The target was an outer membrane protein from Hyphomicrobiales.

Target sequence: MSKRTVAGLAFSLVSVVAAQAADLPATRFAPPVVSLPVFTWTGVYAGLNAGAAFSGSERPRYSEGAGFVGLNPGTLSGFQRSRGQTGFVGGGQLGFNRQIGSVVLGVEADIQHADLSRRRSGAGTLPNVPAGFTDNDTLTARSRLDYLGTVRGRIGFLPTERLMVYATGGLAYGGVTTRTAYTDIGTGAFFPGGINVIPYAGSRSATQVGYVAGGGIEYAFTDRLSAKIEGIYADLGSSSVTARYTGTGGTGPTDTYTVREPNRFGLVRAGLNYRFTEL

Starting minibinder sequence: MDEESKLRIKFIQHRLKNAFKALYYFNEAIANGASLETIIEKAEKFEKNTIDFLDFLADSLKYFKKVSQ

The two are predicted to dock like this:
């Protein structure tokens, strides 16, 4: 039926042309030229994105305040051996592009909810010195990225009309919550009931500011809709948290320790952009 | 025994433990051939933790004698 359908259309076109030639008066003027839209990347766009964030196995810094006696052997090295973590990100972007030949220059702002966290833990033992006393401790830290925003420039190249390959960079900011805890446990005959537990903790939540750099590809599958895949690296600097004794009673210890966590991570995101044609 | 006496005993023991722990690190630094700068640092921590223990013990003895009457 497909060959008969094509032949039927061709036959119908010939008939229409003949009928039109017989019925139409000649005019001296051509009809107005209707210009068809030409695709361009130029304009304002808005969109949504989703992806994954990754933190590496970067080492935190640990330091002691005056009077803090220190960690047991092995505690710090265990604390610094944390594995990398993966989390989800999702949010939206708003941007503007200007196409100049095969080059696209743009700016983009985005904001994302983030769910990337890292835990660190170390533990150690001070042997029974003196007899009747042994000490065990644990040091933990937890760092979480709650949200991420960027303000970036983009420089894109168009290998084809609808495919853009770009590099991007700019300002990053994000909400980082960092917690640390240290528990010191004395055991043995030296202690009534055989045990003495002294807890420390500290917490900090702040907006961290830094930079982002990366690149990606974006494909326009319609005149108004495009999809992108991008990889970016963000560095929000370091967070410092000071921990103090957390128990009750005014006679507790007053010494402190500090943990400094790096806030560096990578993101891989997919996004959809809608371009508004009237800017 | 009242609750403050129990807490003071807990923190006497904790401060004593810290003095021994500081001594352990001072001795370890000597045994490992650490720099003089490191040995001084560990010695200062030992001194401070020992003084903190002795001061708290003395203050707590005053308290225990007061409540034991």
């Amino acid at each position: 039926m497909s060959k008969r359908t094509v032949a039927g259309l061709a036959f119908s076109l010939v008939s229409v042309v003949a009928a039109q030639a017989a019925d139409l008066p000649a005019t001296r003027f051509a009809p107005p030229v209707v210009s068809l839209p030409v695709f361009t990347w130029t304009g304002v766009y808005a969109g949504l994105n989703a992806g994954a964030a990754f933190s590496g196995s970067e080492r935190p810094r640990y330091s002691e305040g005056a009077g803090f006696v220190g960690l047991n052997p092995g505690t710090l090295s265990g604390f610094q051996r944390s594995r990398g973590q993966t989390g989800f990100v999702g949010g939206g972007q708003l941007g503007f592009n200007r196409q100049i030949g095969s080059v696209v220059l743009g700016v983009e702002a985005d904001i994302q909810h983030a769910d990337l966290s890292r835990r660190r833990s170390g533990a150690g033992t001070l042997p029974n010195v003196p007899a009747g006393f042994t000490d065990n401790d644990t040091l933990t830290a937890r760092s979480r990225l709650d949200y991420l925003g960027t303000v970036r420039g983009r420089i894109g190249f168009l290998p084809t009309e609808r495919l853009m390959v770009y590099a991007t960079g700019g300002l990053a900011y994000g909400g980082v919550t960092t917690r640390t805890a240290y528990t010191d446990i004395g055991t043995g005959a030296f202690f009534p009931g055989g045990i003495n537990v002294i807890p420390y903790a500290g917490s900090r939540s702040a907006t961290q500011v830094g930079y982002v750099a990366g690149g990606g590809i974006e494909y326009a599958f319609t005149d108004r809709l495009s999809a992108k895949i991008e990889g970016i690296y963000a560095d929000l600097g370091s967070s410092s948290v000071t921990a103090r004794y957390t128990g009750t009673g005014g006679t507790g210890p007053t010494d402190t320790y500090t943990v400094r966590e790096p806030n560096r991570f990578g993101l891989v995101r997919a996004g959809l952009n809608y371009r508004f044609t009237e800017l | 025994m009242d609750e403050e006496s129990k807490l003071r005993i807990k923190f006497i023991q904790h401060r004593l433990k810290n003095a021994f722990k500081a001594l352990y690190y001072f001795n370890e630094a000597i045994a490992n051939g650490a720099s003089l700068e490191t040995i001084i640092e560990k010695a200062e921590k030992f001194e401070k933790n020992t003084i903190d223990f002795l001061d708290f013990l003395a203050d707590s003895l005053k308290y225990f004698k007061k409540v034991s009457q």

All structures and binding outcomes here were computed, and none was checked by experiment.

## Mutant 1: K21D

Lys21, on the binder's first helix, formed salt bridges with the target's Asp135 and Asp137, hydrogen-bonded to Asn72 and the Gly70 backbone, and packed against Val69 and Leu126. Computationally, K21D bound far less well than the starting design, the first baseline. No reliable pose emerged, probably because the swap brought negative charge to an acidic site.

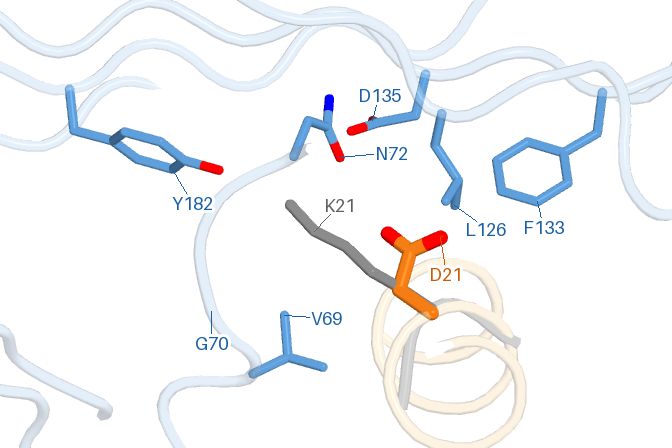
K21D overlaid on the earlier pose near Asn72 and Asp135, with the old side chain gray, the new one orange and target residues blue. Throughout, dashed lines are the polar contacts of just the one model drawn; the text goes by what most predictions agree on, which may be fewer bonds.

## Mutant 2: K21E + K48R

These swaps replaced the same lysine and second-helix Lys48, which rested on the target's Ala66 and Gly67. The predicted effect was severely detrimental, again leaving the pose uncertain. Charge reversal at position 21 was the likely cause, although K48R was not tested alone.

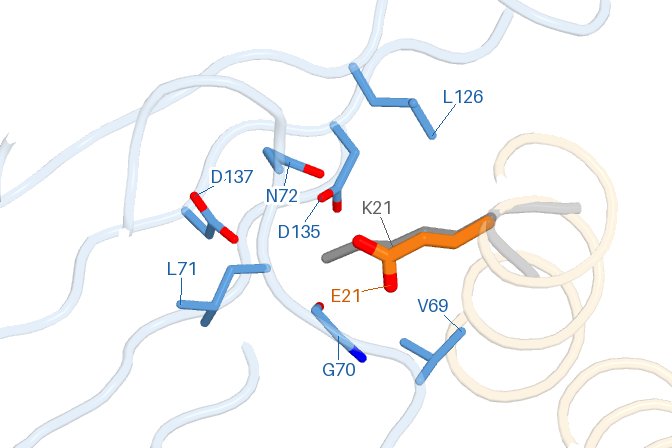
K21E overlaid on the earlier pose near target Asn72, Asp135 and Asp137.

## Mutant 3: Q13L

Binder Gln13 hydrogen-bonded to the backbone of target Phe190 and lay against Phe191 and Pro192. The mutant was predicted to associate more readily and became the baseline. Leucine gave up the hydrogen bond but packed against Phe190 and Pro192, suggesting that this greasy loop suited a nonpolar partner.

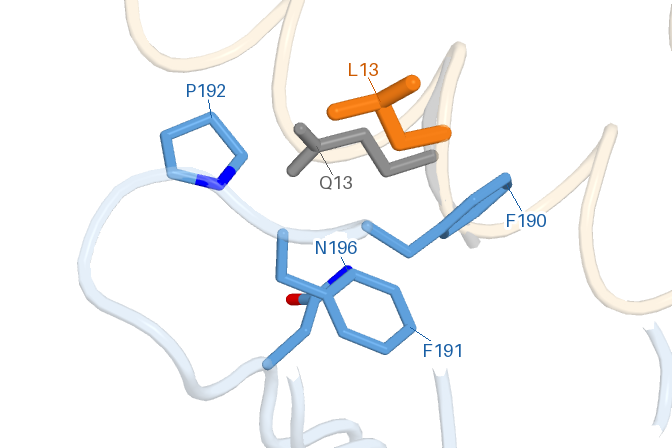
Q13L beside target Phe190, Phe191 and Pro192.

## Mutant 4: F11Q + N49M

Binder Phe11 nestled among the target's Ile198, Tyr245 and loop residues 251–253, while Asn49 touched Val69. Modelled engagement was greatly impaired. Gln11 hydrogen-bonded to Tyr245 and the Thr248 backbone, and Met49 touched Gly67 and Val69. Losing the ring's broad packing probably outweighed the new bonds, though either swap could have contributed.

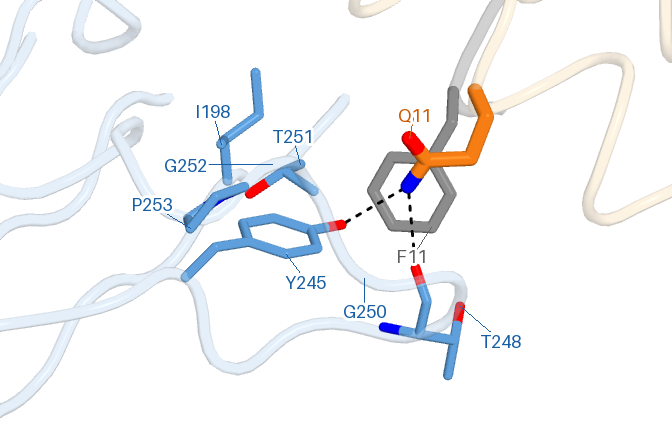
F11Q among target Ile198, Tyr245 and Thr248.

## Mutant 5: K21Q

In the baseline, binder Lys21 paired with target Asp135 and hydrogen-bonded to Asn72. K21Q was expected to bind far less tightly. Glutamine kept the Asn72 bond and the packing on Val69 and Leu126 but lost the salt bridge, implying that the positive charge itself mattered.

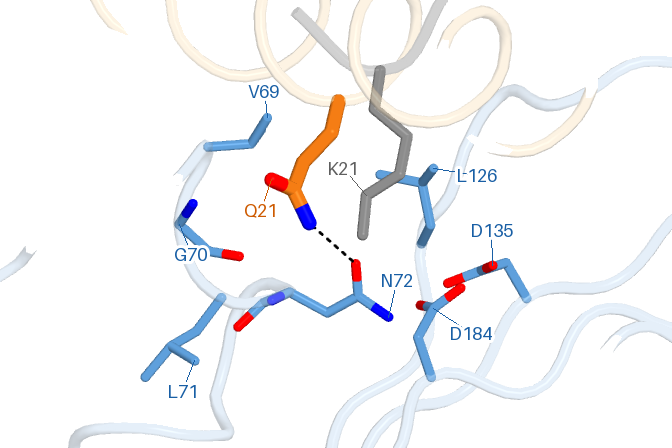
K21Q near target Val69, Asn72, Leu126 and Asp135.

## Mutant 6: L16Y

Leu16, on the binder's first helix, leaned on target Phe190. The computed verdict was impairment. Tyrosine made no lasting contact with the target, perhaps because its larger, more polar ring fitted poorly here.

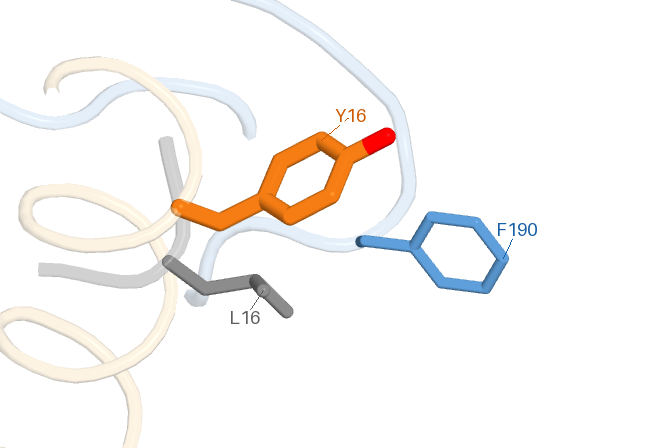
L16Y and target Phe190.

## Mutant 7: K10L + K17V

Binder Lys10 hydrogen-bonded with the target strand at Asn196 and Val197. Binder Lys17 formed salt bridges with Asp135 and Asp184 and packed against Phe133 and Phe191. The mutant's predicted binding fell far below the baseline's. Leu10 touched only Pro192, and Val17 only Phe191. Both polar anchors had gone, and either loss could have explained the decline.

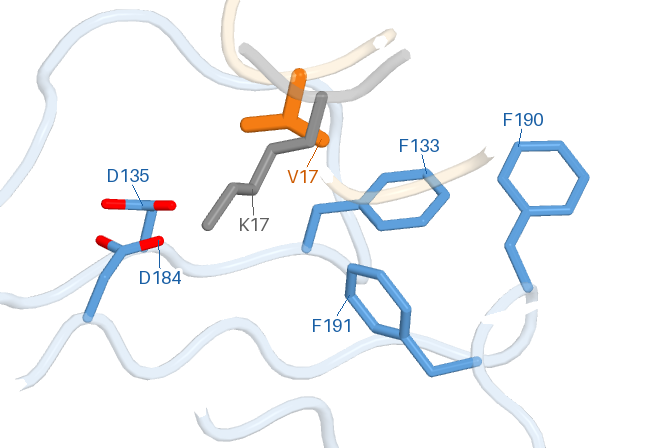
K17V near target Asp135, Asp184 and Phe191.

## Mutant 8: F20T

Binder Phe20 lay against the target's Pro130, Phe133 and Phe190. The modelled effect was detrimental. Threonine reached Val129 and Pro130 but neither phenylalanine, and binder Leu16 also lost Phe190. A small polar residue apparently could not cover this hydrophobic patch.

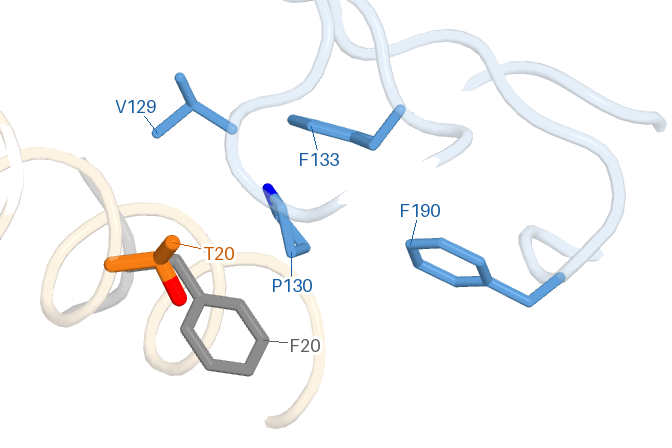
F20T near target Val129, Pro130, Phe133 and Phe190.

## Mutant 9: D59E + S60D

Neither Asp59 nor Ser60, on the binder's second helix, made persistent target contact. The mutant was predicted to associate more readily, and both swaps entered the baseline. Glu59 stayed clear of the target and Asp60 merely grazed Thr251. Elsewhere, binder Phe11 gained Gly249 and His14 gained Asp184, but other contacts disappeared, leaving the improvement without a clear explanation.

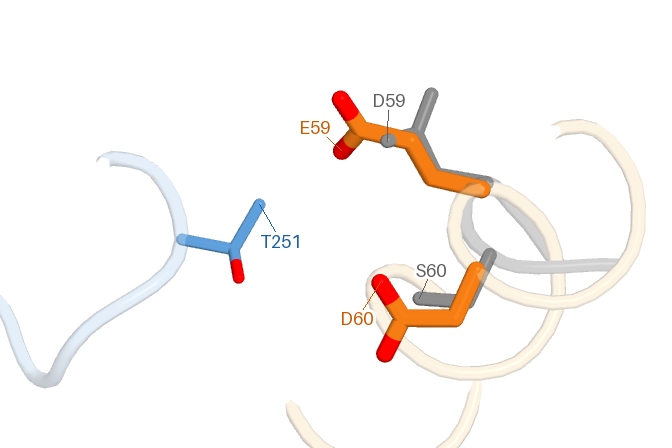
D59E + S60D near target Thr251.

## Mutant 10: K17M + Y24F

Binder Lys17 paired with target Asp135 and Asp184, while Tyr24 rested on Leu126. Predicted engagement was impaired. Phe24 packed against Pro73, Leu126 and Pro127, but Met17 only brushed its target neighbours. As with K17V, the lost salt bridges were a plausible cause, though neither swap was isolated.

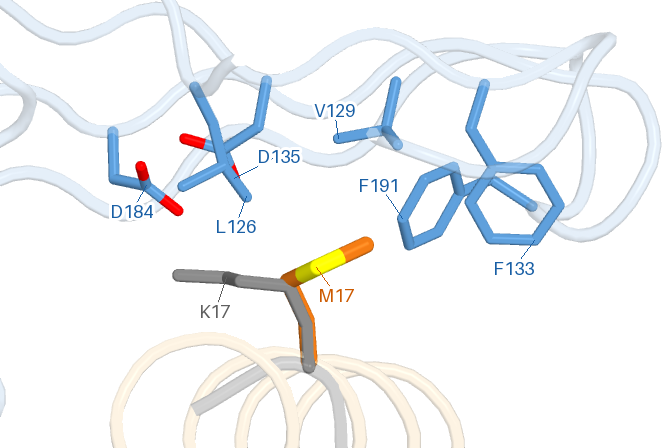
K17M near target Asp135, Asp184 and Phe191.

## Mutant 11: K21I

Binder Lys21 again linked the target's Gly70 and Asn72 with Asp135 and Asp137. K21I was expected to bind much less tightly. Isoleucine retained only Leu126, and the binder shifted its pose. Hydrophobic bulk seemingly could no more replace the charged amine than the acidic or neutral polar groups had.

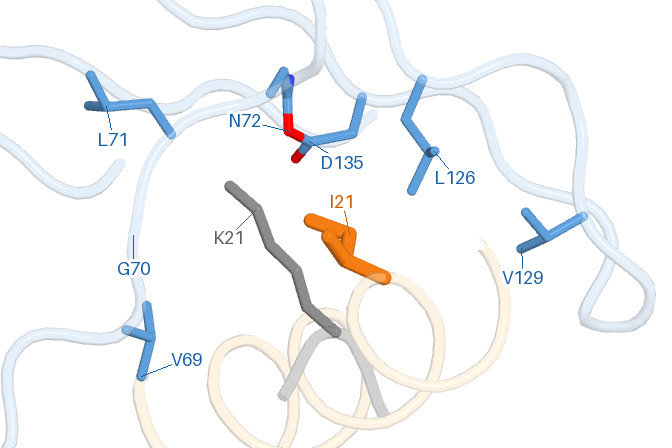
K21I near target Asn72, Leu126 and Asp135.

## Mutant 12: R15Q + E59I

Binder Arg15 hydrogen-bonded to the target backbone at Thr251 and Gly252, whereas Glu59 had no stable contact. The computed verdict was severe impairment. Neither new residue held the target, and binder Phe11 and Phe56 also lost contacts with that loop. Glutamine may have been too short to secure it, although E59I could have shared the blame.

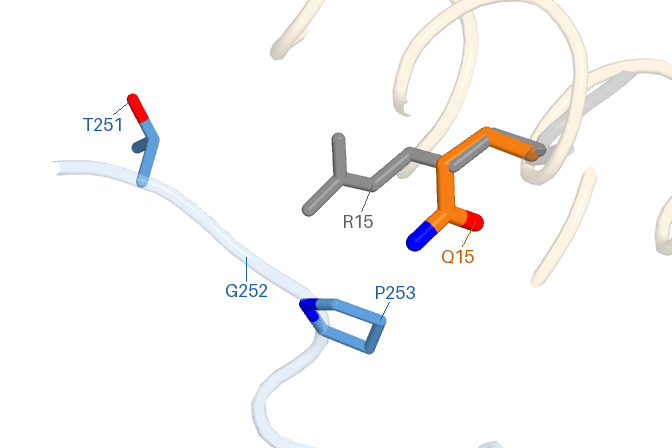
R15Q near target Thr251, Gly252 and Pro253.

## Mutant 13: R8Q + F11N

Binder Arg8 just brushed target Thr251, while Phe11 packed against Ile198, Tyr245 and the loop from Gly249 to Pro253. Computationally, the mutant bound far worse than the baseline. Gln8 remained marginal, and Asn11 only skimmed the site. As with F11Q, removing the ring was the likelier cause.

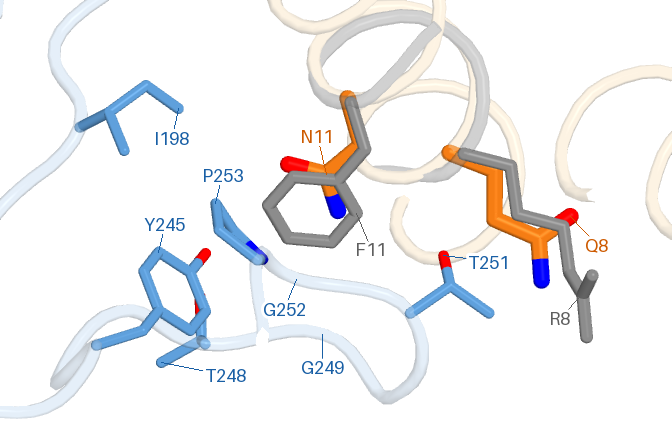
R8Q + F11N near target Ile198, Tyr245 and Thr251.

## Mutant 14: F11H + A19V

These swaps replaced the binder's well-packed Phe11 and nearby Ala19, which had no regular target contact. The predicted effect was favorable, and both were carried into the baseline. His11 lost Ile198 but kept the other packing, adding hydrogen bonds to Tyr245 and the backbones of Thr248, Thr251 and Gly252. Unlike the two amides, it offered both a ring and polar atoms, which probably suited this glycine-rich loop. Val19 stayed off the target, though an indirect contribution remained possible.

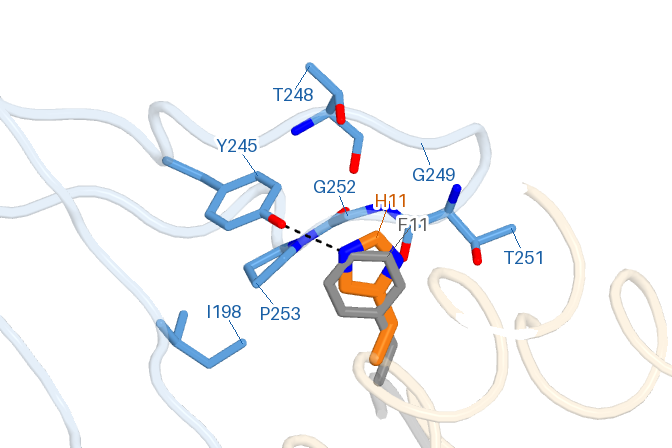
F11H among target Tyr245, Thr248, Thr251 and Gly252.

## Mutant 15: F26L + K48Y

Binder Phe26 lay outside the interface, and Lys48 touched target Gly67. The mutant was predicted to associate about as readily as the baseline, which was retained. Leu26 made no steady contact, and Tyr48 added Ala66, apparently too little to matter.

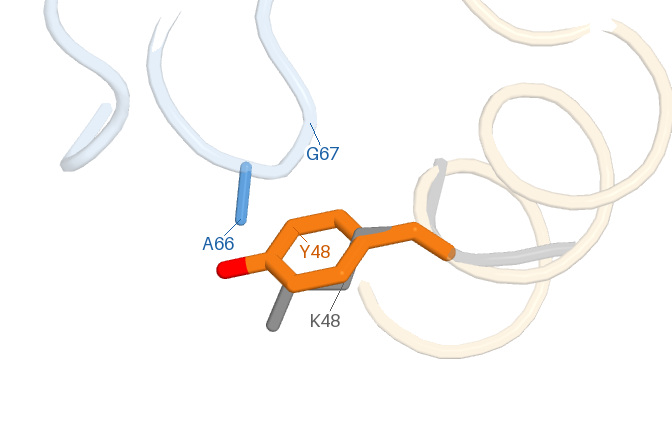
K48Y beside target Ala66 and Gly67.

## Mutant 16: K48Y + I51K

Here the swap of binder Lys48, beside target Gly67, accompanied one at Ile51, which did not contact the target. Modelled engagement was preserved, and the baseline stood. Tyr48 again covered Ala66 and Gly67 while Lys51 stayed clear, suggesting that this edge of the interface was tolerant.

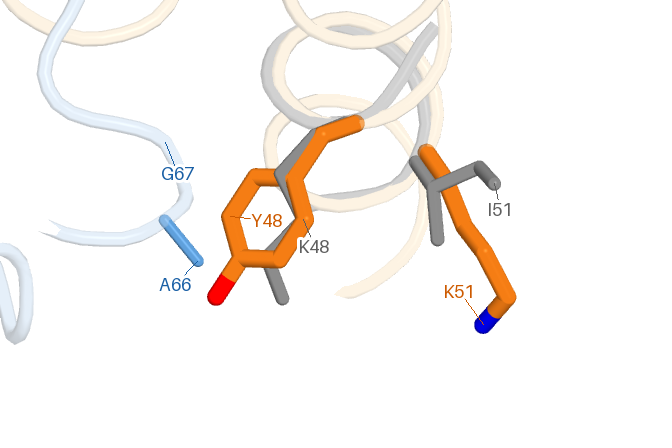
K48Y + I51K near target Ala66 and Gly67.

## What the predictions favored

The best design was mutant 14, which carried F11H + Q13L + A19V + D59E + S60D and was predicted to bind far better than the starting design.

Final sequence: MDEESKLRIKHILHRLKNVFKALYYFNEAIANGASLETIIEKAEKFEKNTIDFLDFLAEDLKYFKKVSQ

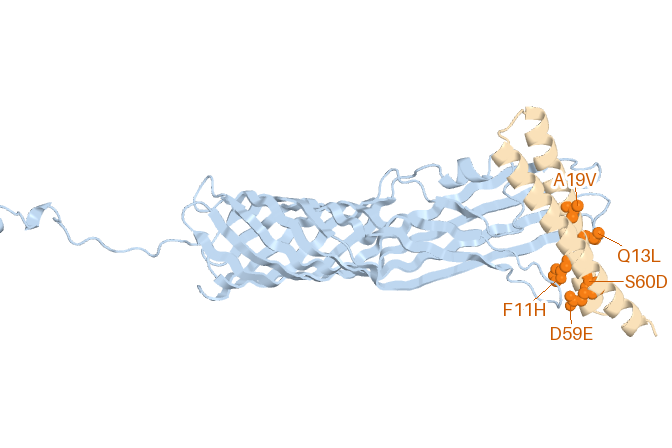
The final complex, with the target pale blue, the binder pale orange and the changed side chains as orange spheres.

The binder's first helix carried most of the interface. The predictions favored lysine at position 21, facing the target's acidic patch around Asp135. Less directly, since these were tested only in paired swaps, they favored Lys17 at that patch, Lys10 along the strand at Asn196, and Arg15 against the loop at Thr251. Binder position 11 appeared to need a ring, preferably one that could also hydrogen-bond. Leu13, Leu16 and Phe20 suited the target's hydrophobic loops around Phe133 and Phe190.

On the second helix, position 48 tolerated tyrosine, and the acidic pair at 59 and 60 was favored, ending up against target Thr251. The changes to avoid were removing or reversing the positive charges facing the target's aspartates, placing an amide at 11 or tyrosine at 16, and shrinking the aromatic side chain at 20.